# Side-chain substitutions in a nanobody against a crocus lectin

The target was the bulb-type lectin domain of mannose-specific lectin 3 from Crocus vernus.

Target sequence: RNVLFSSQVMYDNAQLATRDYSLVMRDDCNLVLTKGSKTNIVWESGTSGRGQHCFMRLGHSGELDITDDRLNTVFVSNTVGQEGDYVLILQINGQAVVYGPAVWST

Starting nanobody, numbered sequentially: QWQLVESGGGLVQAGGSLRLSCTASGFTVSSAYSGWYRQTAGNEREWVAFILSGGTTIYADSVKGRFTISRDNAKNTVYLQMNSLKPEDTAVYYCATKELYKSKTPSWGQGTPVTVSS

Modelled complex:
Amino acid sequence: RNVLFSSQVMYDNAQLATRDYSLVMRDDCNLVLTKGSKTNIVWESGTSGRGQHCFMRLGHSGELDITDDRLNTVFVSNTVGQEGDYVLILQINGQAVVYGPAVWST
Amino acid sequence: QWQLVESGGGLVQAGGSLRLSCTASGFTVSSAYSGWYRQTAGNEREWVAFILSGGTTIYADSVKGRFTISRDNAKNTVYLQMNSLKPEDTAVYYCATKELYKSKTPSWGQGTPVTVSS
Repeated sequence: RNVLFSSQVMYDNAQLATRDYSLVMRDDCNLVLTKGSKTNIVWESGTSGRGQHCFMRLGHSGELDITDDRLNTVFVSNTVGQEGDYVLILQINGQAVVYGPAVWST
Repeated sequence: QWQLVESGGGLVQAGGSLRLSCTASGFTVSSAYSGWYRQTAGNEREWVAFILSGGTTIYADSVKGRFTISRDNAKNTVYLQMNSLKPEDTAVYYCATKELYKSKTPSWGQGTPVTVSS
């Protein structure tokens, strides 16, 4: 699975994956993108140890946030768009990209 | 004045049920993250369940299948339905709510005690 829709969450080492890329919401509260192996970190939120049982959510404004189990915010992407439906895609080129808002549907 | 008021706690026998309520005033719960916590003497406050904006719910493993968090936006109230209660569920239960985009930390209620007798 390489897709997360708005309002969905990742926690408890849940991951998005494509090819040899993995984006993981780790138990240590760090959101980490790796290539090939768990030790080859190509991007991270830098929030290791900042909270317990952290979850990451994609909001309907397009913002990603990470929140700990006391509801403290530990990370925000600071990317606020028009209210709508968004998707986070871990692409085959290794980029995790938020797209939206949705502009057409049946 | 911003407030969270918990109610619905009490004494119940093992296997029984309770519904806790958390009513907010001064802000709205519909666009907020809300949660229930519990605390026993001598221990840190333990997370129980979250309900997020848009209705996504997350539960601690110890309560999955027994507890249900829900929200009534018209009453500005968050609920915790607790079924199949065990003596281990005895604690003071707190609700917490964090408004999105306005705060990085939550507001807390004063707590409602729950005792589950064997």

All structures and binding effects described here were predicted by computation, and none was measured.

## The CDR loops and the surface around target Leu71

The first mutant was I58R+K98R+K104R. In the starting binder, Ile58 lay against target Val9, Tyr11 and Phe55, Lys98 hydrogen-bonded to target Leu71 and Thr73, and Lys104 paired its backbone with that of target Thr73. The mutant came out slightly ahead in the prediction and became the reference, the design on which further mutants were built and against which they were judged. Arg58 formed a salt bridge with target Asp12 and a hydrogen bond to the backbone of target His53. Arg98 kept the lysine's contacts, and Arg104 also reached target Val76. These gains may have been partly offset by binder Tyr33 losing its hydrogen bonds to target Arg57 and Asp65.

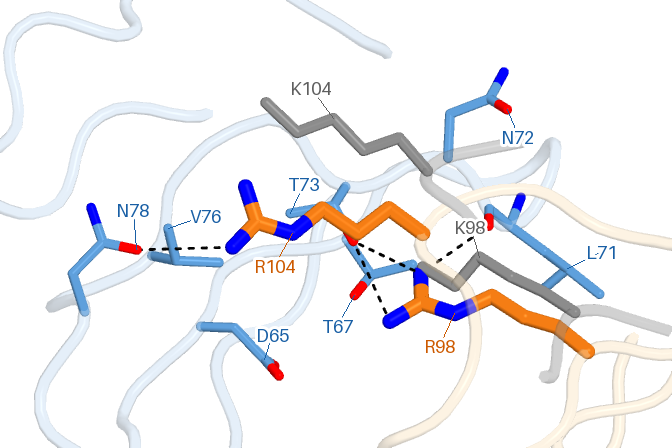
K98R and K104R near target Leu71, Thr73 and Val76, with old side chains in gray, new ones in orange and target residues in blue. Only one of the repeated predictions is pictured each time, with dashes for its possible hydrogen bonds; a bond that most other predictions lack is treated as absent in the text.

Y33W+A96F+R104Q altered Tyr33, which rested on target Phe55, Arg57, Thr67 and Leu71; Ala96, which grazed target Leu71; and Arg104, beside target Thr73 and Val76. The modelled interface deteriorated sharply, and no reliable binding pose remained. The larger rings may have crowded target Leu71, although no substitution was tested alone.

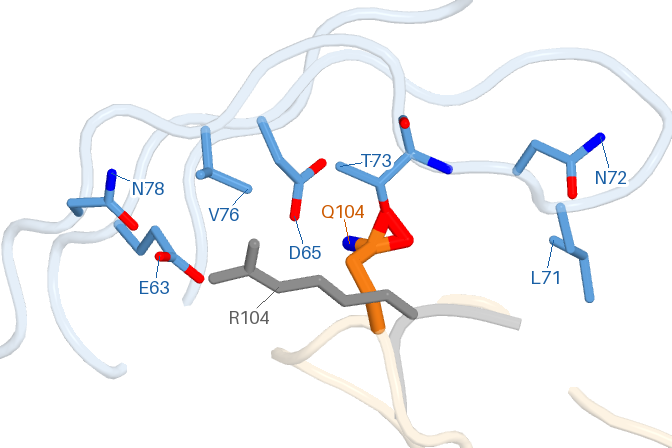
R104Q beside target Thr73 and Val76.

In A96W+L100S+P106I, Ala96 and Leu100 had only brushed target Leu71 and Arg57, respectively, while Pro106 had packed against target Leu71. The combination was predicted to be very harmful, and the nanobody could not be placed with confidence. As before, added bulk near that leucine was a plausible cause.

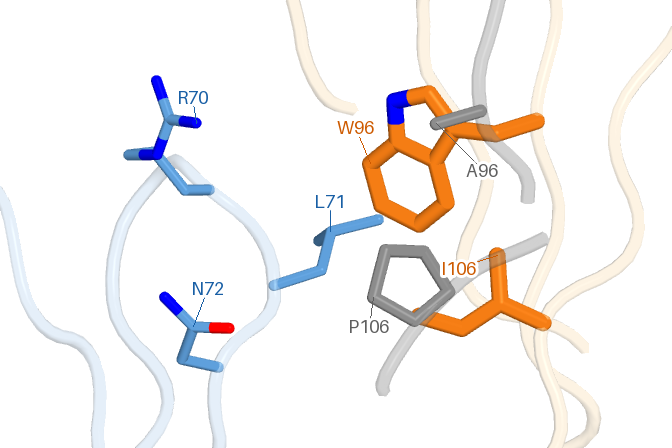
A96W and P106I near target Arg70, Leu71 and Asn72.

R58H+Y101K+P106L replaced the arginine paired with target Asp12, a tyrosine bonded to the backbone of target His60, and the proline on target Leu71. This mutant underperformed badly in silico. Without a dependable pose its contacts could not be read, but a larger side chain at binder position 106 was again a suspect.

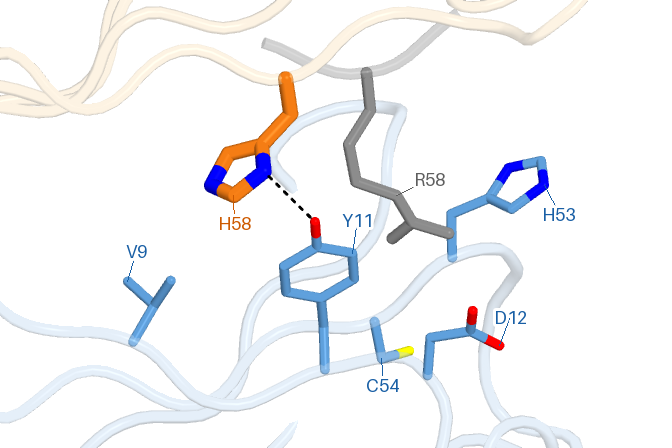
R58H among target Tyr11, Asp12 and His53.

R58F+R104K+P106A changed the residues facing target Asp12, Thr73 and Leu71, in that order. It was predicted to be harmless but brought no gain, so the reference stood. Phe58 traded the salt bridge for packing against target Val9, Tyr11 and Phe55, Lys104 kept the backbone pairing, and the backbone of Ala106 bonded to target Asn72. Binder Tyr33 also recovered its hydrogen bonds. Proline was thus dispensable in this setting, perhaps because its replacement was small.

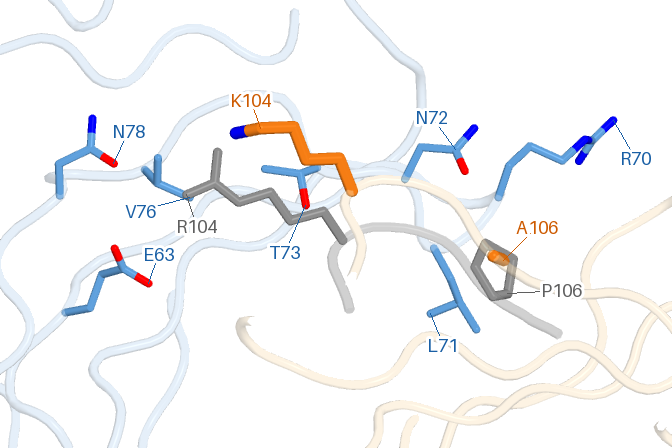
R104K and P106A alongside target Leu71, Asn72, Thr73 and Val76.

## The strand carrying target Phe55 and Arg57

Y33E+Y101H+R104Q removed the ring lying across target Phe55 and Arg57, the tyrosine bonded to target His60, and the arginine touching target Thr73 and Val76. The mutant was expected to be a weaker binder and was set aside. Glu33 formed a salt bridge with target Arg57 but no longer touched target Thr67 or Leu71. His101 found no lasting partner, and Gln104 fell short of target Val76. Together, these losses may have outweighed the new charge pair.

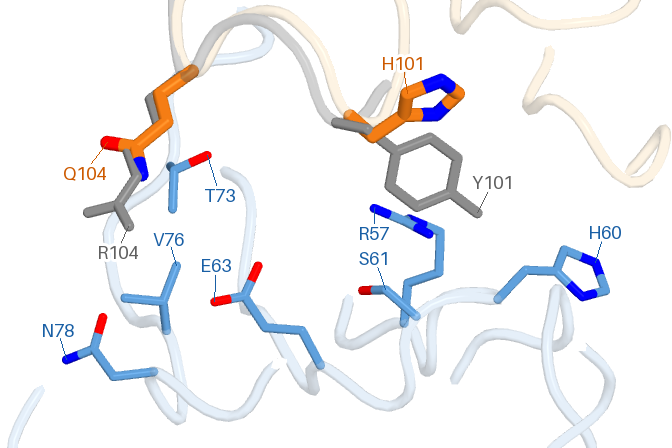
Y101H and R104Q with target His60, Thr73 and Val76.

Next came F50Y+R58F+P106L. Phe50 had rested on target Phe55 and Asp69, Arg58 had paired with target Asp12, and Pro106 had covered target Leu71. The mutant came out far behind in the prediction, with no trustworthy pose. Since Phe58 had been tolerated earlier, suspicion fell on the added hydroxyl at position 50 and especially on the recurring leucine at 106.

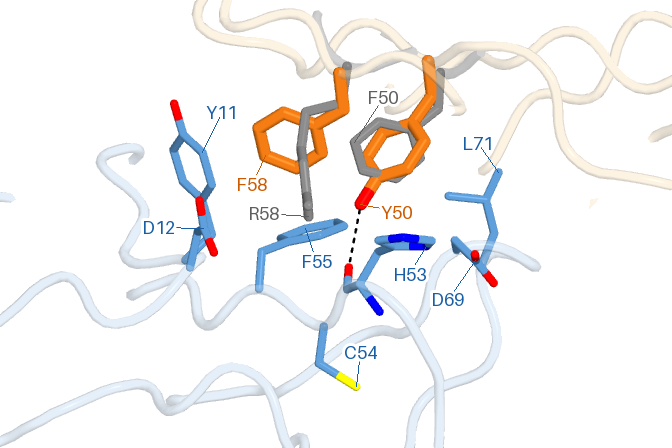
F50Y and R58F near target Tyr11, Asp12, Phe55 and Asp69.

R98V+Y101N+T105S was confined to CDR3. Arg98 had bonded to target Leu71 and Thr73 and Tyr101 to target His60, while Thr105 had skimmed target Leu71 and Asn72. A much weaker binder was expected, and its position on the lectin was uncertain. The contacts offered no explanation.

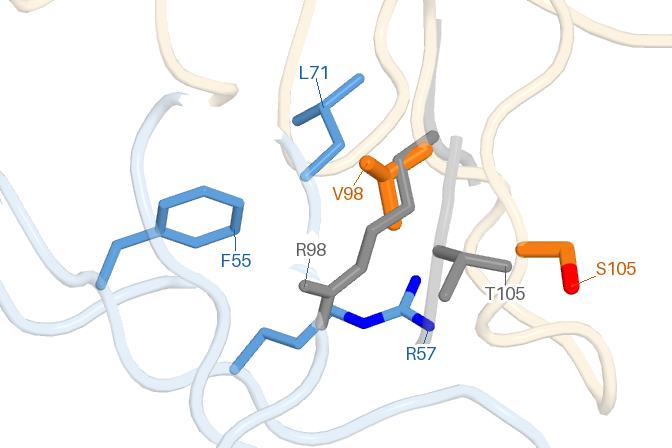
R98V and T105S near target Phe55, Arg57 and Leu71, with the old binder superimposed on the new pose.

F50T+L52F+R98I replaced Phe50, on target Phe55 and Asp69; Leu52, on target Val9 and Phe55; and Arg98, on target Leu71 and Thr73. The mutant finished about level in the prediction and was not carried forward. The nanobody shifted, leaving Thr50 without a stable contact and Ile98 without the arginine's hydrogen bonds. Phe52, however, spread across target Val9, Tyr11 and Phe55, and framework residues Tyr37 and Glu44 met target Leu71 and Arg70, respectively. The new packing probably made up for what was lost.

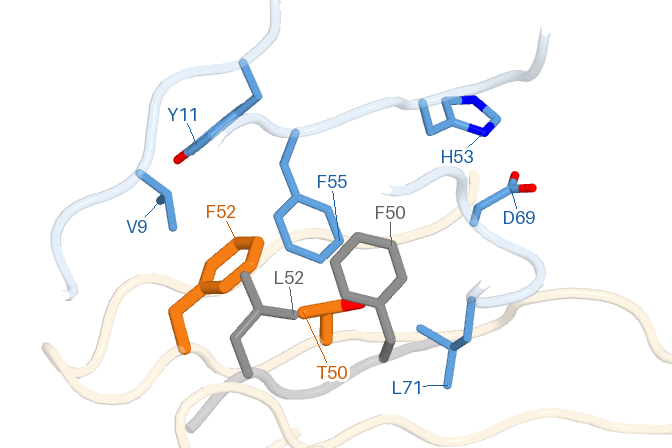
F50T and L52F facing target Val9, Tyr11, Phe55 and Asp69.

In G35I+S53Q+R58Y, Gly35 and Ser53 had made only glancing contact with target Leu71 and Arg57, respectively, whereas Arg58 had engaged target Tyr11, Asp12 and His53. The modelled interface deteriorated severely, and no convincing pose emerged. Glycine often occupies sites with no room for a side chain, so a clash from Ile35 was one possible reason.

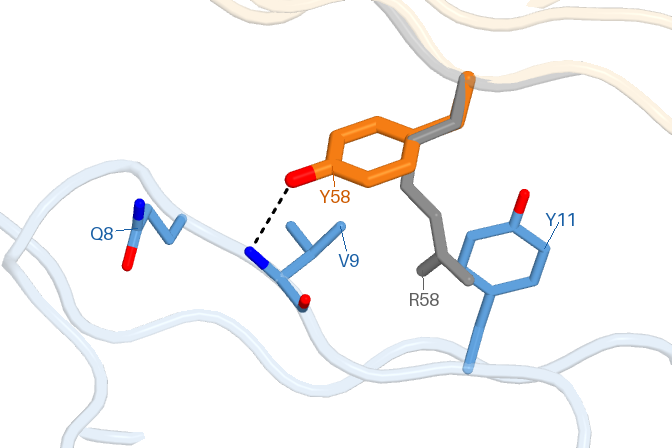
R58Y near target Gln8, Val9 and Tyr11, with the old binder overlaid on the new pose.

Y33D+S34T+K102R exchanged the tyrosine on target Phe55, Arg57, Thr67 and Leu71, a serine at the edge of target Leu71, and a lysine with no consistent partner. The mutant outperformed the reference in silico and took its place. Asp33 formed a salt bridge with target Arg57 while still touching target Leu71, and binder Arg98 gained packing against target Thr67 but lost its bond to the Leu71 backbone. Arg98 also lay close to target Arg57, so the carboxylate may have eased the repulsion between them. Thr34 and Arg102 added no contacts, making Asp33 the likeliest contributor, though it was not isolated. Glu33 had made the same bridge in an unsuccessful combination, so the charge alone did not guarantee a gain.

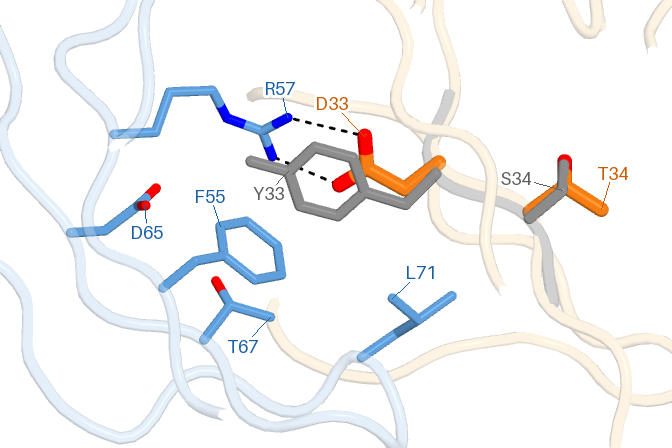
Y33D and S34T beside target Phe55, Arg57, Thr67 and Leu71.

## The flanks near target Thr73, Asp12 and His60

R104G removed a side chain that lay on target Thr73, at a position whose backbone also bonded to that threonine. The substitution was predicted to be harmful and was not kept. Gly104 held neither contact. The missing side chain and the added flexibility of glycine probably loosened this part of CDR3.

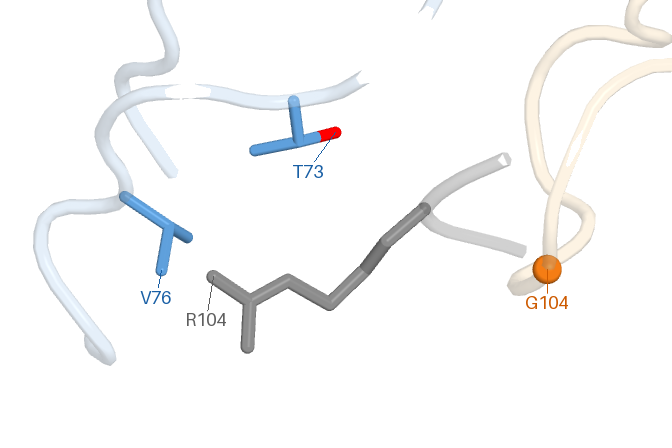
R104G next to target Thr73 and Val76.

R58I restored the starting residue where arginine had contacted target Tyr11, Asp12 and His53. The modelled interface neither improved nor deteriorated appreciably, and Arg58 stayed in the reference. Ile58 touched only target Tyr11, while binder Phe50 and Arg98 gained contacts with target Leu71. The salt bridge apparently offered little net benefit, as often happens when charged groups must give up water to pair.

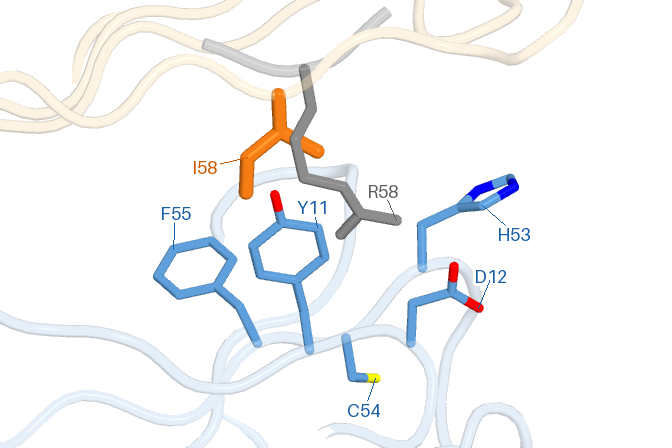
R58I opposite target Tyr11, Asp12 and His53.

Y101K replaced a tyrosine that leaned on target Gly59 and bonded to the backbone of target His60. The mutant was expected to be a slightly stronger binder and became the reference. Lys101 only grazed target Glu83. Binder Arg98 regained its bond to the backbone of target Leu71, while Arg104 lost its backbone pairing with target Thr73. A loose attraction to the glutamate may have helped, but the contacts did not clearly explain the gain. The result also suggested that Y101K had not been the main problem in R58H+Y101K+P106L.

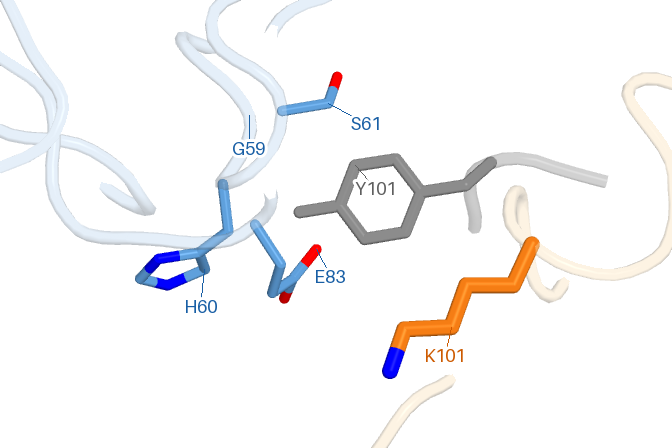
Y101K with target Gly59, His60 and Glu83.

## Contacts along target Asp69 to Val76

F50Y+T56W+R98T altered Phe50, on target Phe55 and Asp69; Thr56, on target Val9 and Tyr11; and Arg98, which bonded to target Thr67, Leu71 and Thr73. The mutant came out behind in the prediction. Tyr50 added a bond to the backbone of target His53 and Trp56 kept the threonine's partners, but Thr98 scarcely reached target Leu71. Elsewhere, Arg58 lost its salt bridge and Arg104 gained one with target Asp65. The loss of the Arg98 contacts was a likely cause, here without the repacking that had accompanied Ile98.

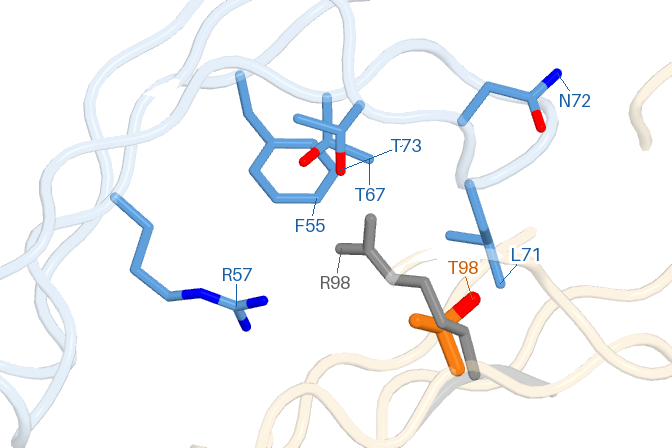
R98T near target Thr67, Leu71 and Thr73.

G35W+R104L+P106I changed Gly35 and Pro106, both adjoining target Leu71, and Arg104, which by now formed a salt bridge with target Glu63 and touched target Val76. The combination was predicted to be very harmful, leaving no credible pose. The lost charge may have mattered, and the result again fitted crowding around target Leu71.

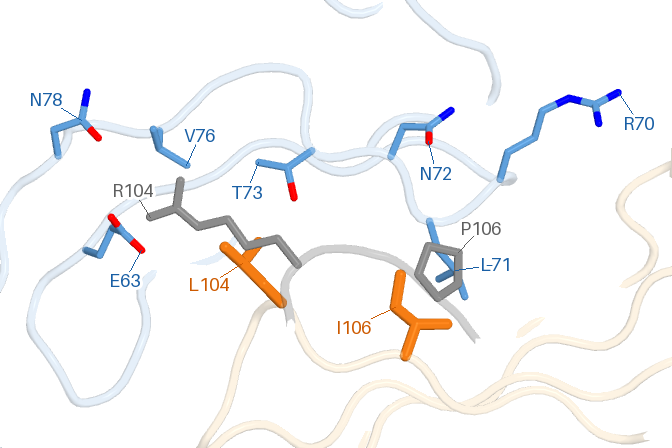
R104L and P106I with target Glu63, Leu71 and Val76.

## The interface as a whole

The best design was the reference established by Y101K. It carried Y33D+S34T+I58R+K98R+Y101K+K102R+K104R, had a confidently modelled interface, and was expected to be a far stronger binder than the starting nanobody.

Final sequence: QWQLVESGGGLVQAGGSLRLSCTASGFTVSSADTGWYRQTAGNEREWVAFILSGGTTRYADSVKGRFTISRDNAKNTVYLQMNSLKPEDTAVYYCATRELKRSRTPSWGQGTPVTVSS

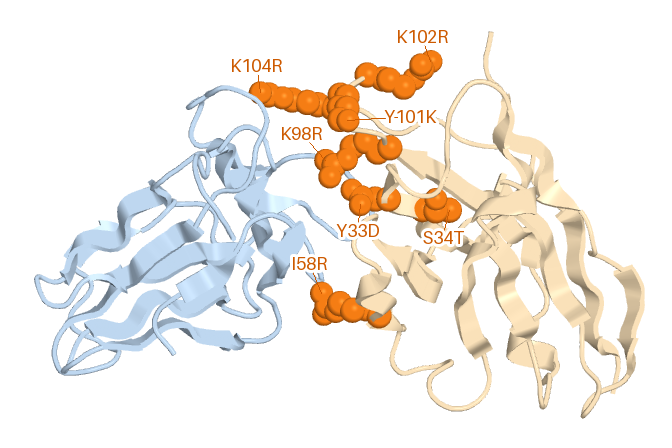
The whole final complex, with the target in pale blue, the binder in pale orange and the side chains that differ from the start as orange spheres.

The predictions favored a binder that covered target Val9, Tyr11, Phe55 and Leu71 and met the nearby charges with opposite ones. Binder Phe50, Leu52, Thr56 and Pro106 supplied much of the packing, while framework Tyr37, Arg45 and Trp47 held the target loop at Asp69 and Arg70. The favored design placed a short acidic side chain at position 33, opposite target Arg57, and a long hydrogen-bond donor at 98, reaching target Thr67, Leu71 and Thr73. Long basic side chains suited position 104 and, by a small margin, 101. Position 58 accepted arginine or isoleucine about equally.

The predictions disfavored glycine at 104 and, less certainly, shortening residue 98 without compensating contacts. Above all, they argued against bulk near target Leu71. Every mutant with a large replacement at binder position 35, 96 or 106 lost its reliable pose, although each carried other substitutions as well.